The target is an exosome protein from Candidatus Thorarchaeota archaeon SMTZ1-83.

Target sequence: MFVDRIEARAHSRATEVVDRVQTAVLNLFPESAQESVEISIETTEGHRQTRIVVLSVVLQDRAACDSTLSFIAETLSEYEKLEIIRSLPLRLDDQCILFLRIDKQESFLGRMQLGKDPDVISVKIHLKQFPRCKLLDVETFLVERFQLDRGQI

Starting minibinder: GLKIDVFLIPSDDDGYDEVIVVVEDDDGDESFWDFFFNDDGKIIWLVDNYDFDFDELFKKVEFRKESKEDKIESIEKLMELIIEKLNQ

Backbone model:
Amino acid sequence: MFVDRIEARAHSRATEVVDRVQTAVLNLFPESAQESVEISIETTEGHRQTRIVVLSVVLQDRAACDSTLSFIAETLSEYEKLEIIRSLPLRLDDQCILFLRIDKQESFLGRMQLGKDPDVISVKIHLKQFPRCKLLDVETFLVERFQLDRGQI
Amino acid sequence: GLKIDVFLIPSDDDGYDEVIVVVEDDDGDESFWDFFFNDDGKIIWLVDNYDFDFDELFKKVEFRKESKEDKIESIEKLMELIIEKLNQ
Repeated sequence: MFVDRIEARAHSRATEVVDRVQTAVLNLFPESAQESVEISIETTEGHRQTRIVVLSVVLQDRAACDSTLSFIAETLSEYEKLEIIRSLPLRLDDQCILFLRIDKQESFLGRMQLGKDPDVISVKIHLKQFPRCKLLDVETFLVERFQLDRGQI
Repeated sequence: GLKIDVFLIPSDDDGYDEVIVVVEDDDGDESFWDFFFNDDGKIIWLVDNYDFDFDELFKKVEFRKESKEDKIESIEKLMELIIEKLNQ
């Protein structure tokens, strides 16, 4: 099992400084992966014509994706990593896409925390597994990558 | 009342639309809501509301997804119920 692709998306209000949101998105990635990170910035309009700026990343380089998962594992607290494992059925779909929400403001400050409010960076981690996605195999993989003691789970 | 605006961002390859909702209350305070929705009706929602019963609210809204407009109207109704419940 390995990371096939990482997607990240954040939005910026018209009154926010887009460069700060861009920094928040970049800070999800270790310096070694940031050279592979290209942020797409696009103004979009809601159904009722509110305007926001959407910042998107698609990272497909396998080494950069692997390094980014290791960086997330090193940067999140043990408590938060355990929360991901315990809530895995809510975060993992049948395509092996792992959904995370990262606090946008803390990421700008250089801290990685799971989001507790709506102001987040939405993250998709696409895992590759043959022949199909199995929750228990993803759990085993993440426990290993997060360097967690299985007695804590 | 509440001003609600829905941004539906389609995904090309994984079957999830990303839904962003901007809510402005009477005081002018804005909140942003972000979740993923697929054609099978699965919602991925991982923000603040672990005890939040989406199944109950989803049923009350009678969520419709036959068109983009049906999805948007259903999402608007869902957000009204969510905000009402949070203000209780």

Every structure and every verdict on binding here came from computation, not from experiment.

The first step combined Y16E, V22F and V47K. The binder's Tyr16 had hydrogen-bonded to the target's Asp93 and leaned on Phe99, while Val22 grazed Ile52 and Val47 lay against Arg101 and Asp117. Predicted affinity hardly moved, so the starting design remained the parent sequence. Glu16 sat near the like charges of Asp93 and Asp94, Phe22 reached Thr50, and Lys47 met Lys116. Gains and losses may have cancelled.

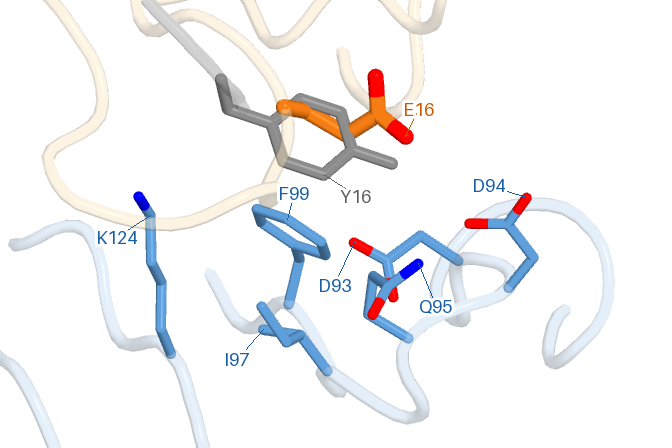
Y16E near the target's Asp93, Asp94 and Phe99, with the old side chain gray, the new one orange and target residues blue. Dashes in these pictures mark polar contacts in a single prediction; the text follows the consensus of the predictions, so the two can differ.

Next came D14I, Y16F and F32W. Asp14 had formed a salt bridge with the target's Lys124, Tyr16 had bonded to Asp93, and Phe32 had rested on His11, Arg13 and Ile52. The modelled interface deteriorated sharply. No reliable binding arrangement emerged, so blaming the removal of two polar partners is only a guess.

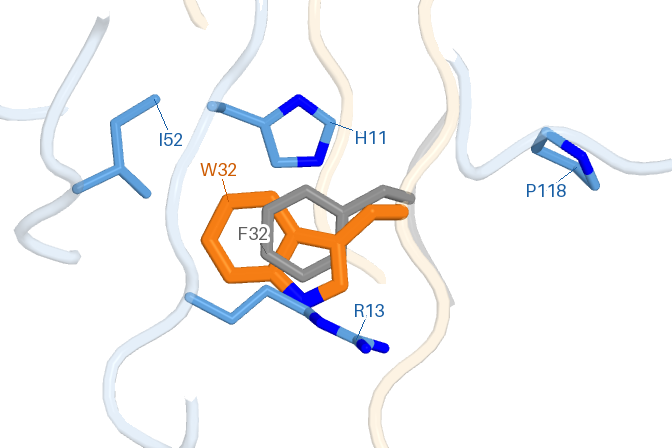
F32W beside the target's His11, Arg13, Ile52 and Pro118.

The third step tried D5S, I9P, Y16F and F36W. Asp5 had hydrogen-bonded to the target's loop backbone from His47 to Thr50. Ile9 had touched Arg9, Tyr16 had met Asp93 and Phe99, and Phe36 had covered Phe99, Arg101, Ser122 and Lys124. This was a far poorer predicted binder, with no dependable placement. Serine lacks aspartate's charge and proline tends to disrupt strands, so there were several suspects.

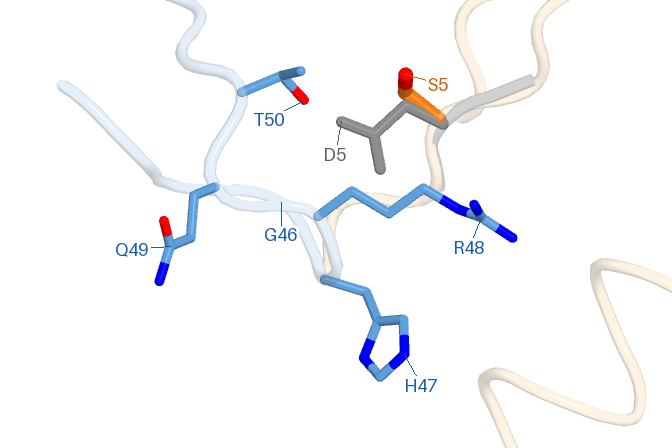
D5S at the target loop spanning Gly46 to Thr50.

F7I and D13E followed. Phe7, on the binder's first strand, had spread across the target's Thr44, Glu45, Gly46, Thr50 and Ile52, and Asp13 had paired with Arg5. The pair was predicted to be tolerated, without displacing the parent sequence. Ile7 kept only Gly46 and Ile52, and Glu13 preserved the salt bridge, suggesting that the large ring was dispensable.

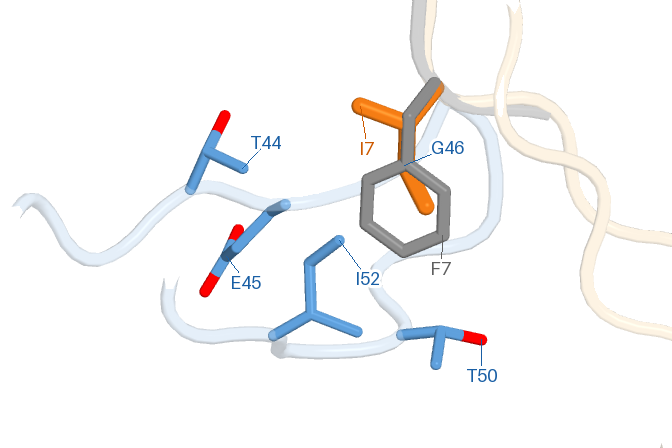
F7I facing the target's Thr44, Gly46 and Ile52.

The fifth step made D5E, Y16F, W33F and L46M. Asp5 had gripped the target's His47 loop, Tyr16 had bonded to Asp93, Trp33 had touched Pro118, and Leu46 had met Leu90, Arg91 and Phe99. The variant underperformed in silico. Glu5 still engaged the loop, Phe33 stayed on Pro118, and Met46 shifted toward Arg101. Phe16 lost its hydrogen bond, as did the backbones of binder Val6 and target His47, perhaps because the longer glutamate displaced the strand.

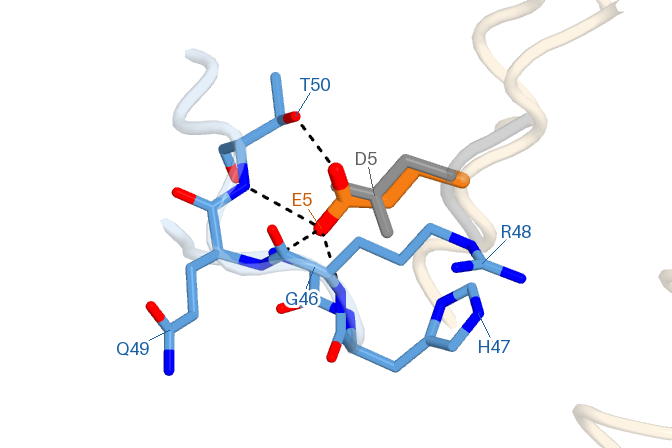
D5E against the target's His47, Arg48, Gln49 and Thr50.

F7V, N38K, K42R and V47K arrived together. Phe7 had covered the target patch around Gly46 and Ile52, Asn38 had no steady partner, Lys42 had brushed Leu92 and Asp93, and Val47 had met Arg101 and Asp117. Predicted affinity increased, making this the new parent sequence. Val7 kept Gly46 and Ile52, while the three basic residues only skimmed the target. Added positive charge may have helped a very acidic binder, but the contacts offered no clear explanation.

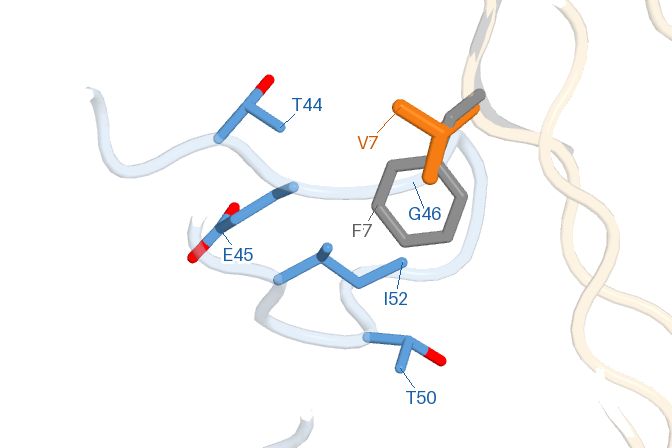
F7V beside the target's Gly46, Thr50 and Ile52.

The seventh step introduced V6I, V22F and L46D. Val6 had shared a backbone hydrogen bond with the target's His47, Val22 had touched Thr50, and Leu46 had lain against Arg91, Phe99, Leu100 and Arg101. The modelled interface improved, and all three were carried forward. Ile6 added contact with His47, Phe22 spanned Arg13, Thr50 and Ile52, and Asp46 lightly met Arg101. The larger hydrophobic side chains probably filled space, though V22F had brought no net gain in the first step's combination.

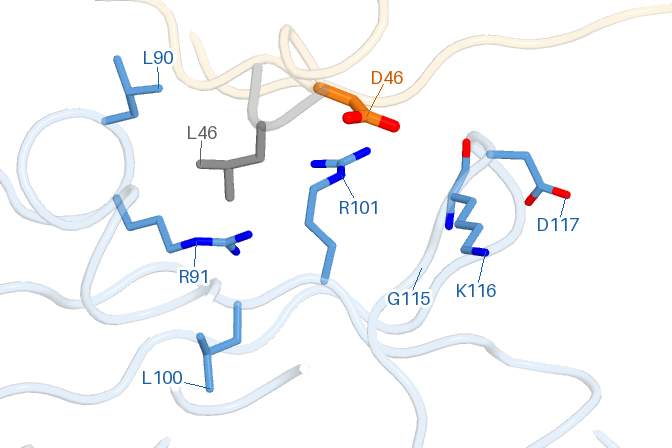
L46D near the target's Leu90, Arg101 and Asp117.

Then came D5G, I6P and I20F. Asp5 and Ile6 had held the target's His47 loop, and Ile20 had touched His11. The set was predicted to be severely damaging. Phe20 added contact with Arg9, but Gly5 merely grazed His47 and Pro6 had no lasting partner. Glycine has no side chain and proline no backbone NH, which likely explains why the loop slipped free.

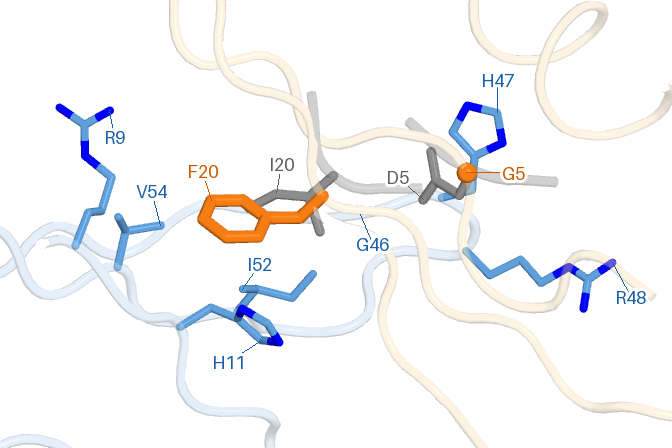
D5G and I20F, with the target's Arg9, His11, His47 and Arg48.

The ninth step combined F22I, E30K, F32M and K38V. Phe22 had spanned the target's Arg13, Thr50 and Ile52, and Glu30 had paired with Arg13. Phe32 had touched His11, Pro118 and Asp119, while Lys38 skimmed Asp94 and Gln95. Predicted affinity decreased steeply. Met32 moved toward Arg13 and Ile52, and Val38 touched nothing consistently. Ile22 lost Arg13 and Lys30 replaced a salt bridge with a like charge, so poorer accommodation of that arginine was a plausible cause.

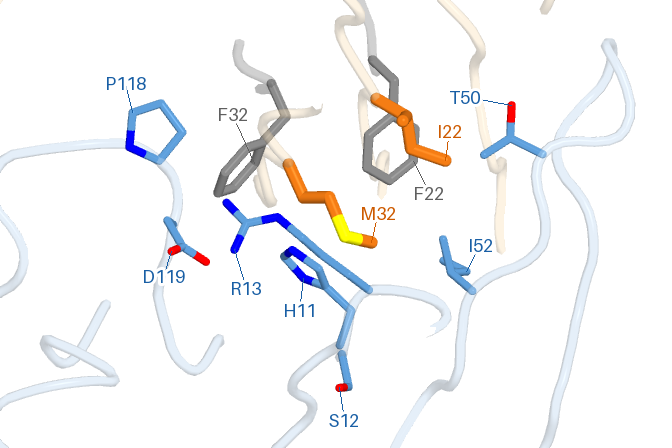
F32M and F22I around the target's His11, Arg13, Thr50 and Ile52.

D5S, Y16K and E30Y then replaced the binder's polar partners for the target's His47 loop, Asp93 and Arg13, respectively. The design underperformed badly in silico and could not be placed with confidence. Giving up three polar interactions at once may have been too much.

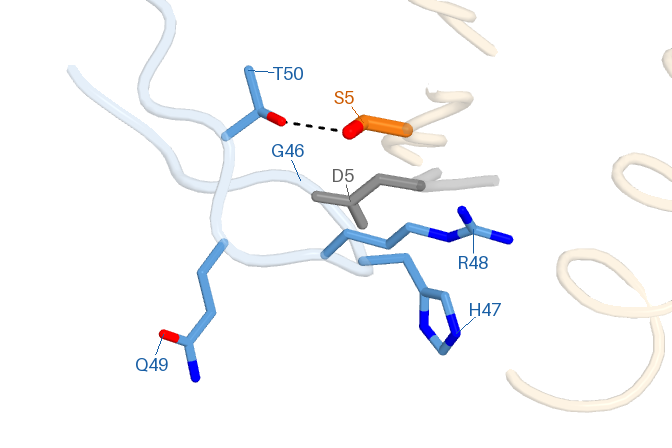
D5S alongside the target's His47, Arg48 and Thr50.

The eleventh step tried D14E, Y16F and K47S. Asp14 had engaged the target's Gln95, Ile97 and Lys124, Tyr16 had met Asp93 and Phe99, and Lys47 had no stable contact. The result was a much poorer predicted binder. Glu14 lost its partners despite keeping the charge, Phe16 touched Asp93 without bonding, and Ser47 brushed Arg101 and Lys116. Binder Asp13 also let go of Arg5, suggesting that this binder loop depended on precise geometry.

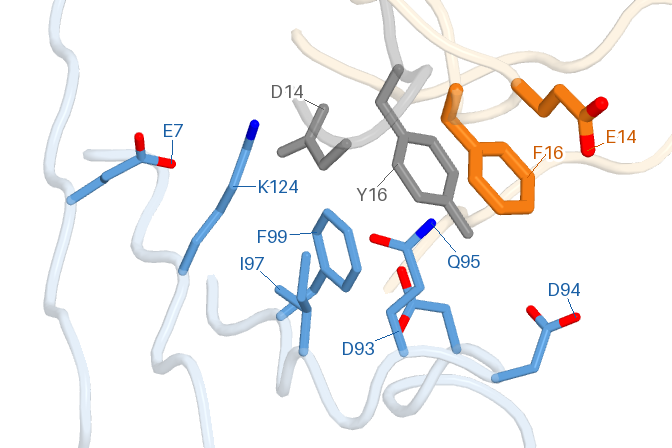
Y16F and D14E near the target's Asp93, Gln95, Phe99 and Lys124.

D5E, F32R, R42M and E76D came next. Asp5 had held the target's His47 loop, Phe32 had touched His11, Pro118 and Asp119, Arg42 had bonded to the Leu92 backbone, and Glu76 had paired with Arg48. The modelled interface deteriorated greatly. Arg32 formed salt bridges with the target's Glu16 and Asp119, though close to Lys104, and Met42 lost contact. Glu5 bonded to less of the loop backbone and Asp76 traded Arg48 for His47, so a looser hold there probably contributed.

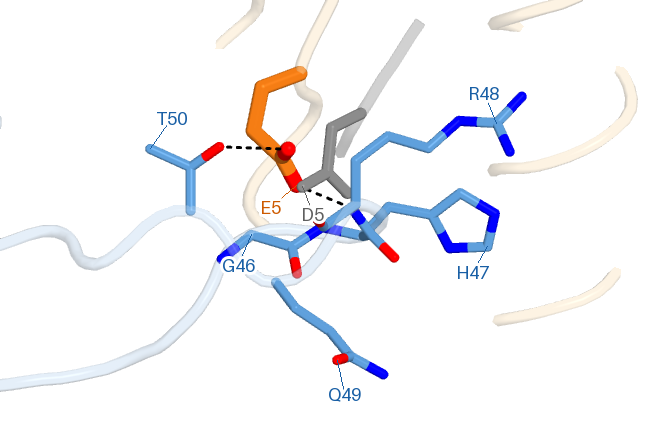
D5E beside the target's Gly46 to Thr50.

The thirteenth step made F32E and W33F on the binder's third strand. Phe32 had rested on the target's His11, Pro118 and Asp119, while Trp33 just reached Pro118. The pair was predicted to be advantageous and joined the parent sequence. Glu32 hydrogen-bonded to His11 and kept Pro118, which Phe33 still only grazed. An acid plausibly suited this spot near histidine and arginine, although neither substitution was tested alone.

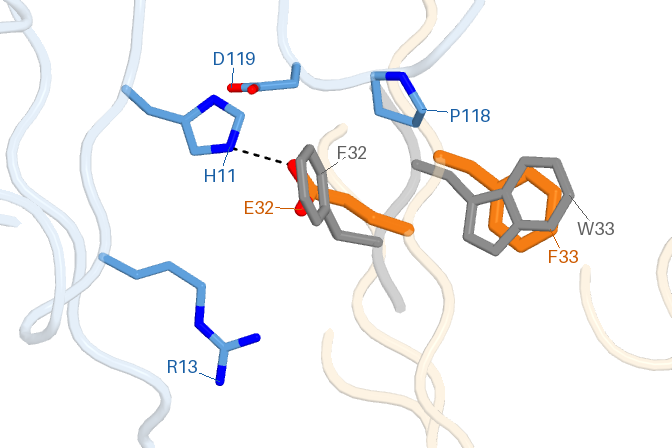
F32E and W33F by the target's His11, Arg13, Pro118 and Asp119.

I4L, V7L, E30Q and D48L followed. Ile4 had bonded through its backbone to the target's Arg48, and Val7 had touched Glu45, Gly46 and Ile52. Glu30 had paired with Arg13, and Asp48 had sat near the like-charged Glu83. Predicted affinity fell a long way. Leu4 lost its bond, Leu7 swung from Ile52 toward Thr44, and Gln30 and Leu48 had no steady partners. The lost salt bridge and reduced contact with His47 likely outweighed any relief from repulsion.

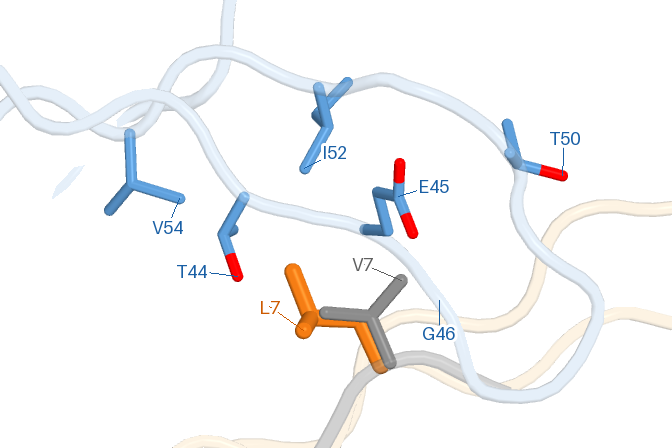
V7L near the target's Thr44, Gly46 and Ile52.

The fifteenth step combined D14L, D34M and F36S. Asp14 and Asp34 had formed salt bridges with the target's Lys124 and Arg101, and Phe36 had covered both, along with Phe99 and Ser122. The variant greatly underperformed the parent sequence in silico. Leu14 touched only His126, Met34 kept a backbone bond to Arg101 and met Ser122, and Ser36 retained only Phe99. This face of the target's sheet apparently needed charge pairing, aromatic cover or both.

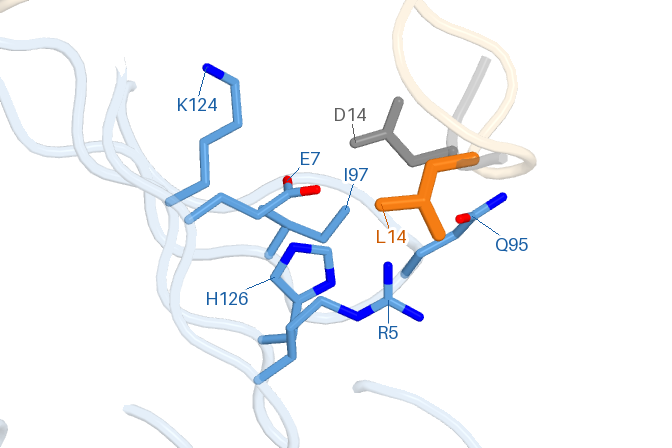
D14L among the target's Gln95, Ile97, Lys124 and His126.

Then came I4L, I20N and E32A. Ile4 had bonded to the target's Arg48, Ile20 had leaned on His11, and Glu32 had hydrogen-bonded to that same histidine. These were predicted to be heavily damaging. Leu4 kept its bond and Asn20 made one to His11, but Ala32 only brushed Pro118. Asparagine may have been a poor replacement for both isoleucine's hydrophobic bulk and glutamate's bond.

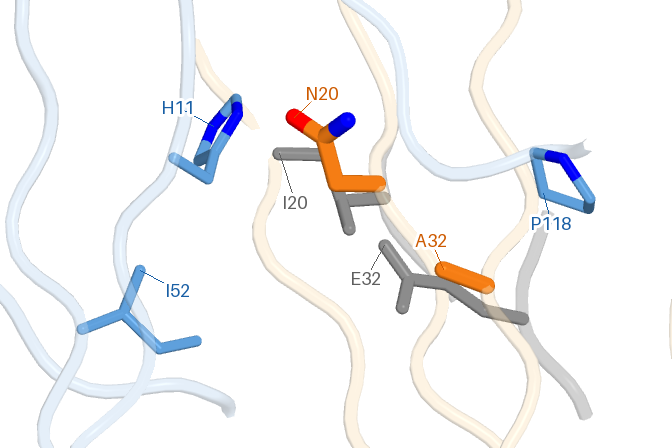
E32A and I20N with the target's His11, Ile52 and Pro118.

D14N and D34N neutralized the two aspartates that had paired with the target's Lys124 and Arg101. The modelled interface deteriorated. Asn14 kept only Ile97, and Asn34 made faint contact with Arg101 and Ser122. Because asparagine is nearly the same shape as aspartate, this suggested that charge mattered at one or both positions.

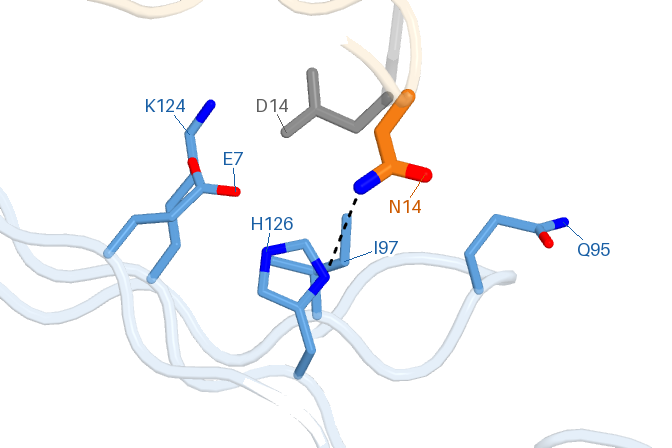
D14N near the target's Glu7, Ile97 and Lys124.

The eighteenth step tried D13M, Y16R and E76Q. Asp13 and Glu76 had paired with the target's Arg5 and Arg48, and Tyr16 had engaged Asp93 and Phe99. Predicted affinity decreased sharply. Arg16 gained salt bridges to Asp93 and Asp94, but Met13 simply lay against Arg5 and Val58, and Gln76 skimmed His47 and Arg48. The new charge pairs apparently could not repay the loss of the old ones.

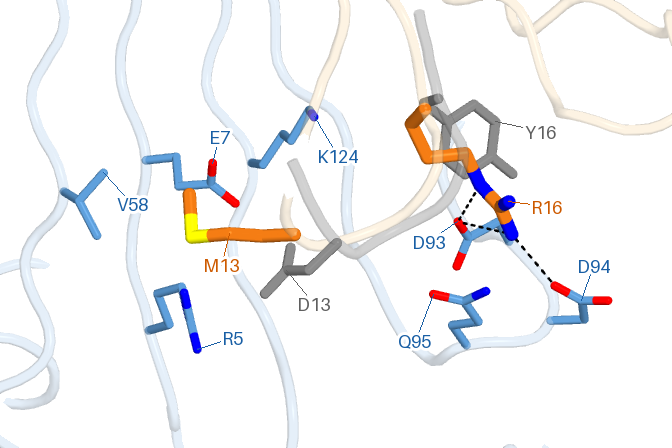
Y16R and D13M near the target's Arg5, Val58, Asp93 and Asp94.

The best design came from the thirteenth step and carried V6I, F7V, V22F, F32E, W33F, N38K, K42R, L46D and V47K. It was a far better predicted binder than the starting design, with a confidently modelled interface.

Final sequence: GLKIDIVLIPSDDDGYDEVIVFVEDDDGDESEFDFFFKDDGRIIWDKDNYDFDFDELFKKVEFRKESKEDKIESIEKLMELIIEKLNQ

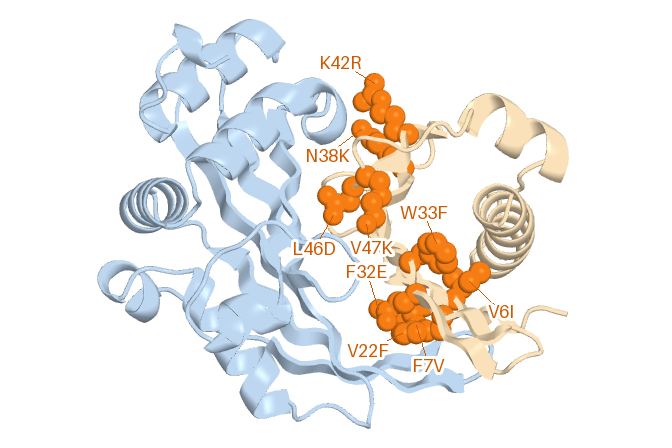
The final complex, with the target pale blue, the binder pale orange and side chains that differ from the start as orange spheres.

Substitutions always came in groups, so preferences at single positions remain inferences. The predictions favor a binder that holds the target's His47 loop with aspartate at position 5, an intact backbone NH at 6 and glutamate at 76. They favor acids facing the target's basic residues: Asp13 for Arg5, Glu18 for Arg9, Glu30 for Arg13, Asp14 for Lys124 and Asp34 for Arg101, with Glu32 bonding to His11. Between these, the preferred contacts were Ile6 at His47, a compact Val7 at Gly46 and Ile52, Ile20 at His11, Phe22 over Thr50 and Ile52, and Tyr16 and Phe36 at Phe99.

The predictions argue against proline in the first strand, shrinking Phe36, and neutralizing or reversing those acids. Even glutamate was a doubtful stand-in for Asp5 or Asp14, as every design that altered either position was a poorer predicted binder.